Changes to an antibody Fv modelled against NADH dehydrogenase 1 beta subcomplex subunit 7

The target was the eukaryotic NADH dehydrogenase [ubiquinone] 1 beta subcomplex subunit 7: MAHHGEKPEQSLEDMEAELSQPREMLISEEEMDAERLPIGYRDYCAHLLVPLNRCRQECFYLPWKCTHERHVYEGCQYEEYKRRKKWMLIEKEKLKRAQEKQA

The starting Fv, with its heavy (H:) and light (L:) chains each numbered sequentially, was: VH: EVQLVESGGGLVQPGGSLRLSCAASGYTIRDYAINWVRQAPGKGLEWVGRIVPKYEYIQYSGKFKGRFTISADTSKNTAYLQMNSLRAEDTAVYYCARGWMYRPRLIDVWGQGTLVTVSS VL: DIQMTQSPSSLSASVGDRVTITCRSSQSLLSKKGNNYLEWYQQKPGKAPKLLIYKASNLQSGVPSRFSGSGSGTDFTLTISSLQPEDFATYYCFQTLITPWTFGQGTKVEIK

A model of the two together, with the target as the first chain:
Amino acid sequence: MAHHGEKPEQSLEDMEAELSQPREMLISEEEMDAERLPIGYRDYCAHLLVPLNRCRQECFYLPWKCTHERHVYEGCQYEEYKRRKKWMLIEKEKLKRAQEKQA
Amino acid sequence: EVQLVESGGGLVQPGGSLRLSCAASGYTIRDYAINWVRQAPGKGLEWVGRIVPKYEYIQYSGKFKGRFTISADTSKNTAYLQMNSLRAEDTAVYYCARGWMYRPRLIDVWGQGTLVTVSS
Amino acid sequence: DIQMTQSPSSLSASVGDRVTITCRSSQSLLSKKGNNYLEWYQQKPGKAPKLLIYKASNLQSGVPSRFSGSGSGTDFTLTISSLQPEDFATYYCFQTLITPWTFGQGTKVEIK
């Protein structure tokens, strides 16, 4: 049967539409330059790295300090990781569909 | 639909404290930014600061030097502006206004404002 | 801090006139990615401000097409192509490139 066992494409399309919405970083490149953030840290969580770095400097980089700022930054990074995983799932499904059409 | 309603304004003595509330309806504040903007009578607009509740990311104008604290309670869908050591020049209408989290710097929905009068 | 200077401070014009308001920033608002982080707001007496223009030239949804924004870098212009009676208001420019975010002093438009 041509359609049995296939998930509705709307759930894939809905997820891709959500992930494709435009977004800009909360911190400008000019603000990141002023804070001297390394290029490898200039992502959608960079706005949270600034207060973490400031807290660490103020607290002499003691490992038990700045727990709040660190957890907030790590939480953002986890959400970005989940976002990347969703994109990976979409890409795998598109490849699967393209391979089925060649067969 | 999307609405912001400020409350908590009123008459307060110099040196006093006041907490303003910004109750949101029609959307979830966790996923957006909330700005505070004030306007003294007959004067222009002045940005006070903002919070992004999802990340507890807060920025302030330096003019207020620790006298004002912005916070949010996502379970009540409400943002707050705590004002301490109030002075006569803090007399103003205080607005809260929604900004987009990942389309930043766009303030698209404003509350009606609440008046704070600081006088002896 | 970025200073925002508007001119004129006030103006009077007739219905149908073309009105131009300028805003100058103390430093460039043009990002390296080509966006000007400059917004225009309209405020009528006793009301909250209303967003008209974002990123210097983009018309906000629901704003009449007679409003337009132009300019780049440090010099920006809000234009009302044919002034209407409901355009009596004060207009503010606002920069969001670098915190603290700052408003211009405002331009009051009076309709004769």
């Amino acid at each position: 049967m041509a359609h049995h066992g296939e998930k509705p494409e709307q759930s894939l399309e809905d997820m891709e539409a959500e992930l494709s919405q435009p977004r800009e970083m909360l911190i400008s490149e000019e603000e990141m330059d002023a804070e001297r953030l390394p290029i490898g840290y200039r992502d959608y969580c960079a706005h949270l790295l600034v207060p973490l770095n400031r807290c660490r400097q103020e607290c002499f980089y003691l490992p038990w300090k700045c727990t709040h700022e660190r957890h907030v930054y790590e939480g953002c990074q986890y959400e970005e990781y989940k976002r990347r995983k969703k994109w990976m799932l979409i890409e795998k499904e598109k490849l699967k569909r393209a391979q089925e059409k060649q067969a | 639909e999307v609405q912001l309603v400020e409350s908590g304004g009123g008459l307060v003595q110099p040196g006093g404290s006041l907490r303003l509330s910004c109750a949101a309806s029609g959307y979830t504040i966790r996923d957006y930014a909330i700005n505070w903007v004030r306007q003294a009578p007959g004067k222009g607009l002045e940005w006070v600061g903002r919070i992004v509740p999802k990340y507890e990311y807060i920025q302030y104008s330096g003019k207020f030097k620790g006298r004002f604290t912005i916070s949010a309670d996502t379970s009540k869908n409400t943002a707050y502006l705590q004002m301490n050591s109030l002075r006569a020049e803090d007399t103003a209408v205080y607005y809260c206004a929604r900004g987009w989290m990942y389309r930043p710097r766009l303030i698209d929905v404003w509350g009606q404002g609440t008046l704070v009068t600081v006088s002896s | 801090d970025i200073q925002m200077t508007q001119s004129p401070s006030s103006l009077s014009a007739s219905v149908g006139d073309r009105v131009t308001i300028t805003c100058r920033s103390s430093q460039s608002l043009l990002s390296k990615k080509g966006n000007n982080y400059l917004e225009w707001y309209q405020q009528k007496p006793g009301k909250a401000p209303k967003l008209l223009i974002y990123k210097a030239s983009n018309l906000q949804s629901g704003v009449p097409s007679r409003f337009s924004g132009s300019g780049s870098g440090t010099d920006f212009t809000l234009t009302i192509s044919s002034l209407q009676p409901e355009d009596f208001a004060t207009y503010y420019c606002f920069q969001t490139l670098i915190t603290p975010w700052t408003f211009g002093q405002g331009t009051k438009v009076e309709i004769k």

Every effect reported here rested on a computed assessment of a predicted interface, so neither the structures nor the outcomes were measured.

The first trial, L:Leu97Trp, put a large aromatic ring in place of a branched aliphatic side chain in CDR-L3. The starting design could not be placed reliably on the target, so the leucine's partners were unknown. The change was predicted to be deleterious, and the starting sequence remained the working design. The variant's placement was also uncertain. Tryptophan may have been too bulky, but no contacts were available to confirm this.

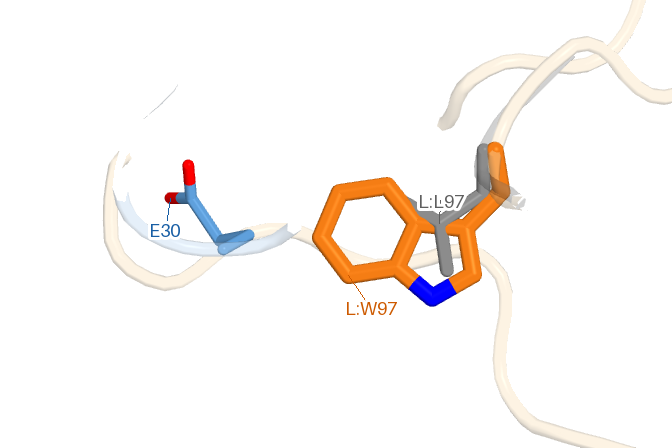
L:Leu97Trp is shown near target Glu30, with the old binder laid onto the new pose, the old side chain gray, the new one orange and the target blue. Dashes in these pictures mark polar contacts in a single prediction; the text follows the consensus of the predictions, so the two can differ.

In CDR-H2, H:Tyr57Pro replaced a tyrosine whose contacts were likewise unknown. This variant came out behind in the prediction and was dropped. It had no dependable pose either. Proline removes the aromatic ring, restricts the backbone and lacks an amide hydrogen, and any of these could have mattered.

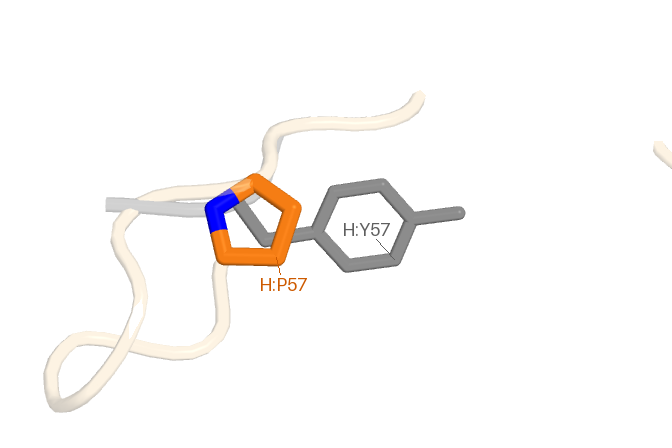
H:Tyr57Pro is shown with the old binder laid onto the new pose and no target residue close enough to draw.

H:Val52Thr, in the same loop, exchanged a valine with no assignable partners for a residue of nearly the same shape. The result was a predicted loss, so valine stayed. The docking remained unresolved, but since threonine essentially swaps a methyl group for a hydroxyl, the position may have preferred a nonpolar side chain.

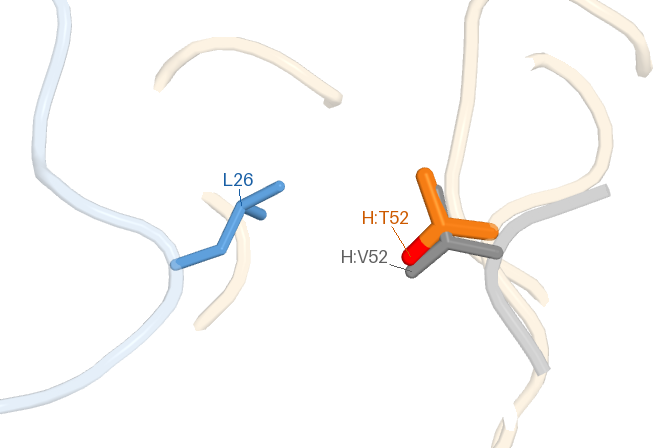
H:Val52Thr is shown with target Leu26.

H:Tyr102Arg brought a long, positively charged side chain into CDR-H3, where the tyrosine had no established contacts. The change was predicted to be neutral and was not kept. No reliable pose emerged, and the most that could be inferred was that arginine served about as well as tyrosine in this background.

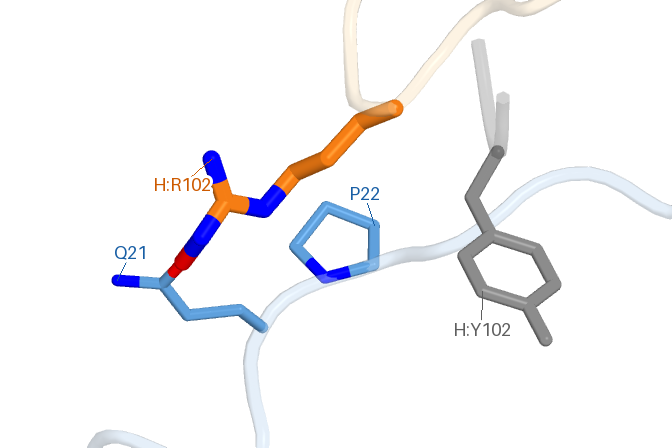
H:Tyr102Arg appears near target Gln21 and Pro22, with the old binder overlaid on the new pose.

H:Tyr102Gly removed that same side chain altogether. It came out behind in the prediction, and tyrosine was retained. Again the model offered no trustworthy contacts. Set beside the arginine trial, the result suggested that the position benefited from a sizeable side chain, or that glycine made the loop too flexible.

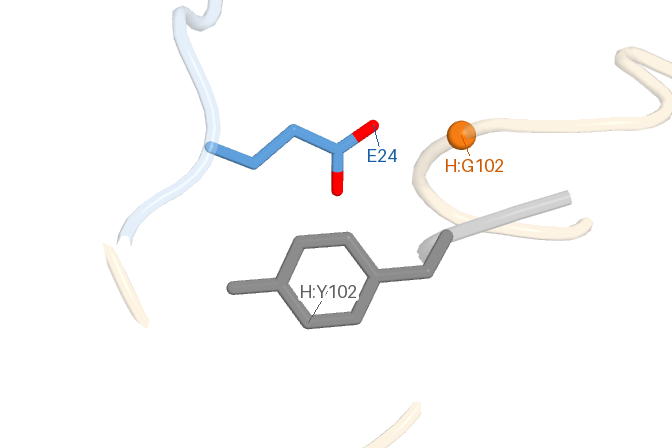
H:Tyr102Gly appears near target Glu24, with the old binder overlaid on the new pose.

H:Tyr57Leu exchanged the CDR-H2 tyrosine, still without known partners, for an aliphatic residue. A predicted loss followed, leaving the working design as it was. The pose stayed uncertain. Leucine does not constrain the backbone as proline does, so the two results together hinted that the missing aromatic ring was the common cause.

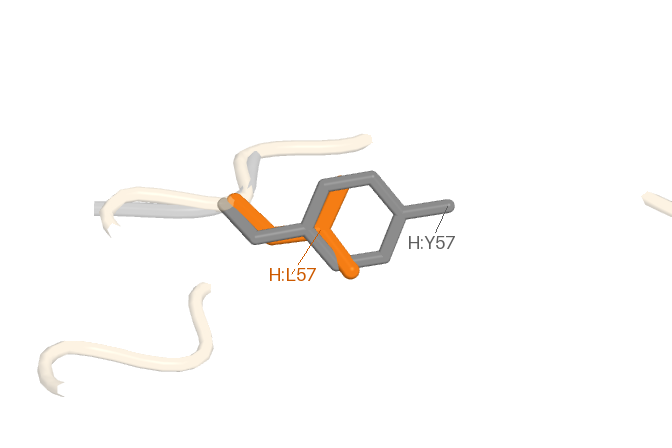
H:Tyr57Leu is shown with the old binder laid onto the new pose and no target residue within drawing range.

In CDR-L1, L:Ser31Arg replaced a small polar residue of undetermined contacts with a large cation. It was predicted to be deleterious and was set aside. With no settled pose for the variant, the effects of size and charge could not be separated.

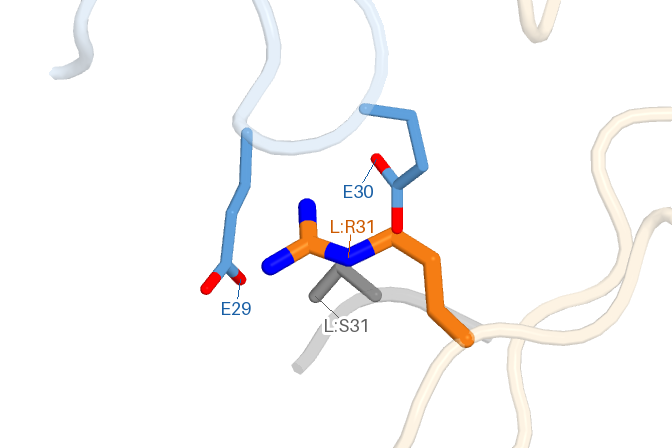
L:Ser31Arg is shown with target Glu29 and Glu30.

One position along, L:Lys32Leu removed a positive charge that had no identifiable partner at this stage. The prediction was about unchanged, and lysine stayed. The variant could not be docked with confidence, so this apparent tolerance said little about what either side chain might do in a well-defined interface.

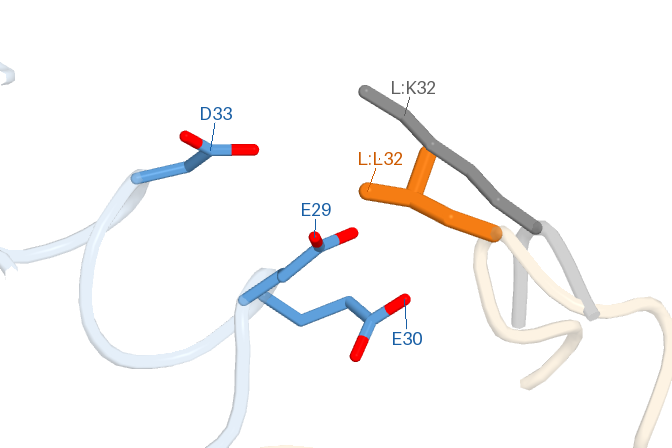
L:Lys32Leu appears with target Glu29, Glu30 and Asp33, with the old binder laid onto the new pose.

L:Ser31Ile put a branched hydrophobic residue in place of the serine, whose surroundings on the target were still undefined. The variant came out behind in the prediction and was discarded. Its own contacts were just as unclear. Arginine and isoleucine share little except being larger than serine, which suggested a need for a small residue or for the hydroxyl itself.

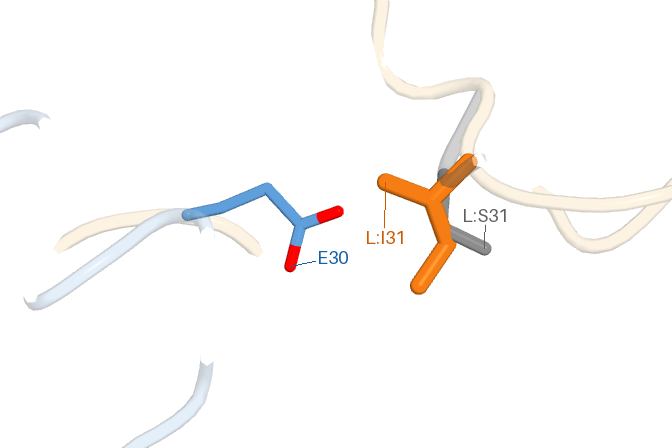
L:Ser31Ile appears near target Glu30, with the old binder laid onto the new pose.

H:Tyr55His exchanged a CDR-H2 tyrosine with no known contacts for a smaller, more polar ring. The change was predicted to be beneficial, and this variant became the working design. The complex now had a credible pose, in which H:His55 rested against Leu26 in a loop of the target. A flat imidazole can lie against a leucine while leaving its nitrogens accessible to water, and it may have fitted where the longer tyrosine did not.

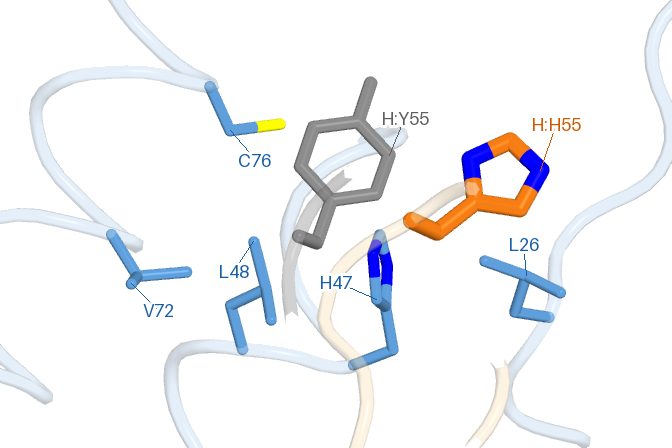
H:Tyr55His is shown among target Leu26, His47, Leu48, Val72 and Cys76.

L:Thr99Asn altered a CDR-L3 threonine that only grazed target Glu31. It came out ahead in the prediction and was carried forward alongside H:His55. The asparagine made no consistent contact with the target, so direct interactions did not explain the gain. An effect on the shape of the loop was one possibility.

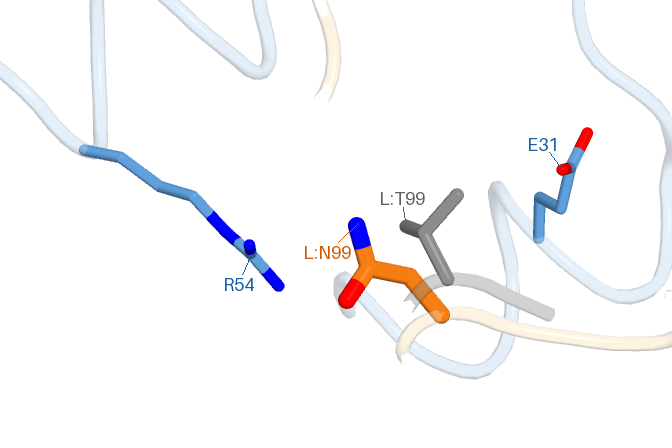
L:Thr99Asn is shown with target Glu31 and Arg54.

H:Tyr57Trp enlarged the ring of a residue that, in the working design, lay against target Leu26 and His47. This gave a predicted gain and was kept. Tryptophan preserved both contacts, reached target Ile27 and formed a hydrogen bond to the backbone of target His47. Elsewhere, H:Arg103 switched its salt bridge from target Glu30 to Glu31. An indole offers both a broad packing surface and a hydrogen bond donor, which probably suited this spot between a target loop and helix. A preference for an aromatic ring also fitted the earlier losses with proline and leucine.

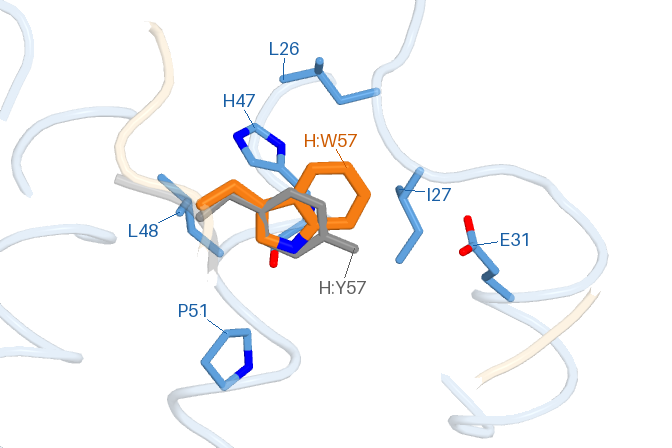
H:Tyr57Trp is shown among target Leu26, Ile27, Glu31, His47, Leu48 and Pro51.

The next trial combined H:Gln59Lys + H:Tyr102Asn. The glutamine, in CDR-H2, had made only glancing contact with target Glu31, while the tyrosine had packed against target Glu24 and Leu26. The pair was predicted to be strongly deleterious, and neither change was kept. The model could no longer place the binder reliably. Shrinking H:Tyr102 may have removed needed packing, in line with the glycine result, but the lysine could also have been responsible. Adding a positive charge near a target glutamate was evidently no guarantee of a gain.

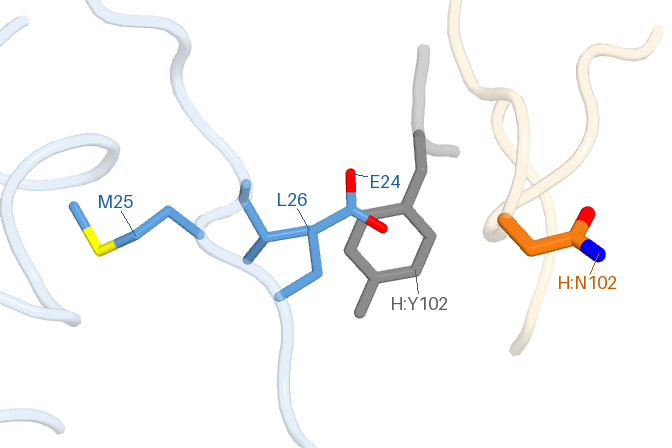
H:Tyr102Asn appears with target Glu24, Met25 and Leu26, with the variant laid onto the earlier design's pose.

H:Glu56Asp + H:Arg105Gly shortened an acidic side chain in CDR-H2 and removed a basic one from CDR-H3. The glutamate had brushed target Leu48 and Val72. The arginine had formed a hydrogen bond to the backbone of target Leu26 and a salt bridge with target Glu31. This variant came out far behind in the prediction, and the working design stood. The defined pose disappeared. Losing the arginine seemed the likelier cause, since it had linked the target's loop and acidic helix in a way glycine cannot, although neither change was tested alone.

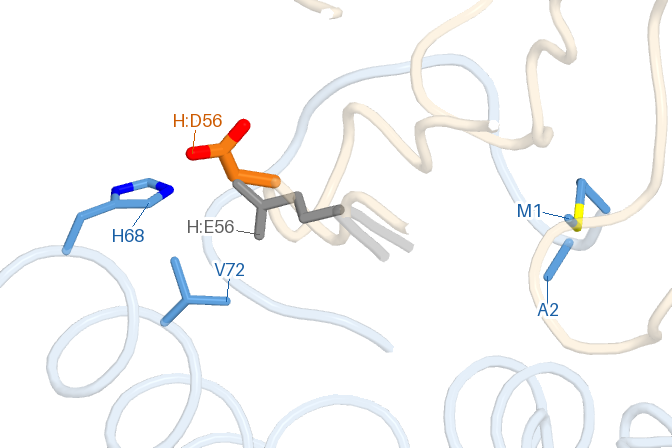
H:Glu56Asp is shown with target Met1, Ala2, His68 and Val72.

H:Met101Ile + H:Tyr102His changed two neighbours in CDR-H3. The methionine had had no persistent target contact, whereas the tyrosine had sat against target Glu24 and Leu26. Together they were predicted to be beneficial, and both entered the working design. Histidine kept the tyrosine's two partners and isoleucine lightly touched target Leu26, while H:Trp57 lost its contact with target Ile27. The histidine ring apparently preserved the packing, and the beta-branched isoleucine may have steadied the loop, but the gain could not be assigned to either one.

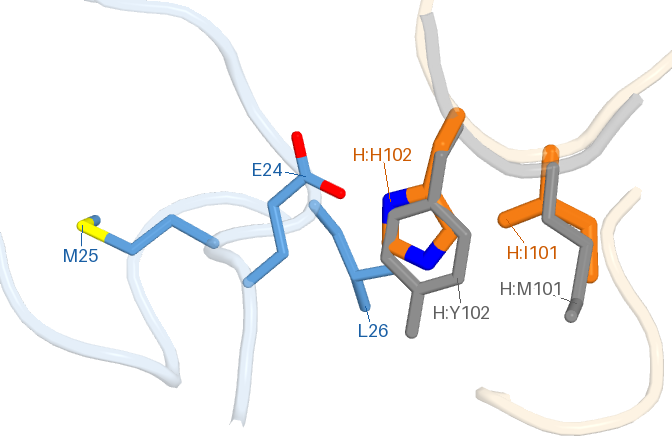
H:Met101Ile + H:Tyr102His is shown with target Glu24, Met25 and Leu26.

In CDR-L3, L:Ile98Tyr replaced an isoleucine that lay against target Glu30 and Ala34, one helical turn apart. The outcome was a predicted loss, and isoleucine stayed. Tyrosine still packed against target Glu30 but no longer against Ala34. Its long, flat ring probably matched this patch of helix less well than a compact aliphatic group did.

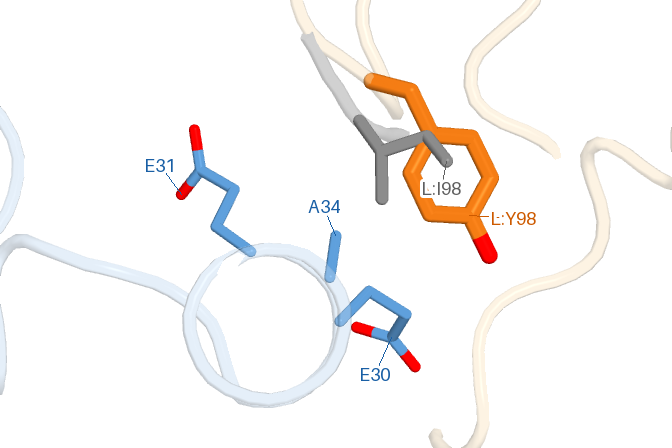
L:Ile98Tyr is shown with target Glu30, Glu31 and Ala34.

L:Ile98Ser put a small polar residue in place of the same isoleucine spanning target Glu30 and Ala34. It was predicted to be deleterious and was not adopted. Serine kept only a faint contact with target Ala34. Since a larger and a smaller residue each gave up part of the packing, the position seemed to favor a side chain shaped to cover both partners.

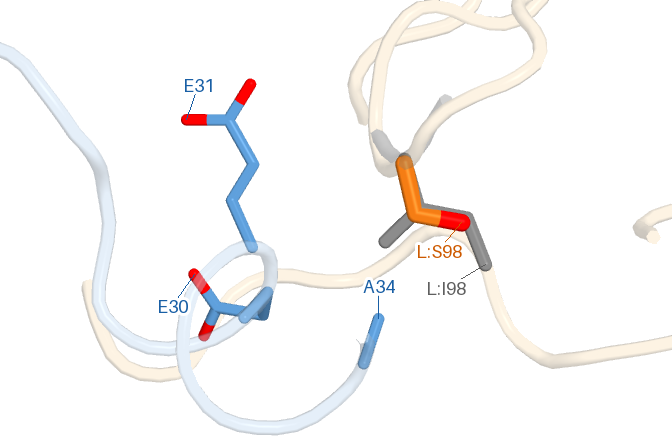
L:Ile98Ser is shown with target Glu30, Glu31 and Ala34.

The best design overall carried H:Tyr55His + H:Tyr57Trp + H:Met101Ile + H:Tyr102His + L:Thr99Asn. It came out far ahead of the start in the prediction, and its interface was modelled with confidence. Its sequence was: VH: EVQLVESGGGLVQPGGSLRLSCAASGYTIRDYAINWVRQAPGKGLEWVGRIVPKHEWIQYSGKFKGRFTISADTSKNTAYLQMNSLRAEDTAVYYCARGWIHRPRLIDVWGQGTLVTVSS VL: DIQMTQSPSSLSASVGDRVTITCRSSQSLLSKKGNNYLEWYQQKPGKAPKLLIYKASNLQSGVPSRFSGSGSGTDFTLTISSLQPEDFATYYCFQTLINPWTFGQGTKVEIK

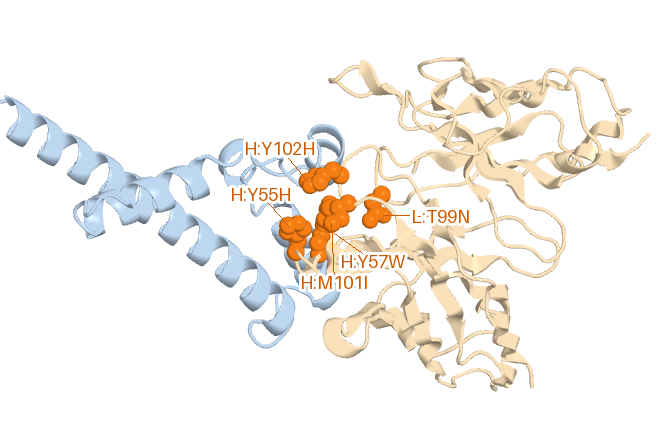
The whole final complex is shown with the target pale blue, the binder pale orange and the side chains that differ from the start as orange spheres.

Taken together, the predictions favored a binder that surrounded target Leu26 with rings. H:His55, H:Trp57 and H:His102 all packed against it, with H:Trp57 also engaging target His47 through packing and a hydrogen bond to its backbone, and H:His102 covering target Glu24. Along the target's helices, H:Glu56 lay against Val72, the backbone of framework residue H:Tyr60 hydrogen-bonded to Arg54, and H:Lys65 rested against Glu58.

The favored design also met the target's acidic helix with long, positively charged side chains. H:Arg103 and H:Arg105 both formed salt bridges with target Glu31, and hydrogen-bonded to target Ser28 and the Leu26 backbone respectively. L:Lys32 paired with target Glu29 and Asp33, although replacing it had been neutral before a pose emerged. Mid-sized aliphatic residues completed this face, with L:Leu97 against target Glu30 and L:Ile98 across target Glu30 and Ala34.

The predictions disfavored nonaromatic replacements at H:57, glycine at H:102, threonine at H:52, larger residues at L:31, bulky aromatics at L:97 or L:98, and serine at L:98. The largest predicted losses came from paired changes that included removing the ring at H:102 or the arginine at H:105, so the predictions favored preserving both the packing around target Leu26 and the charge pairing with target Glu31.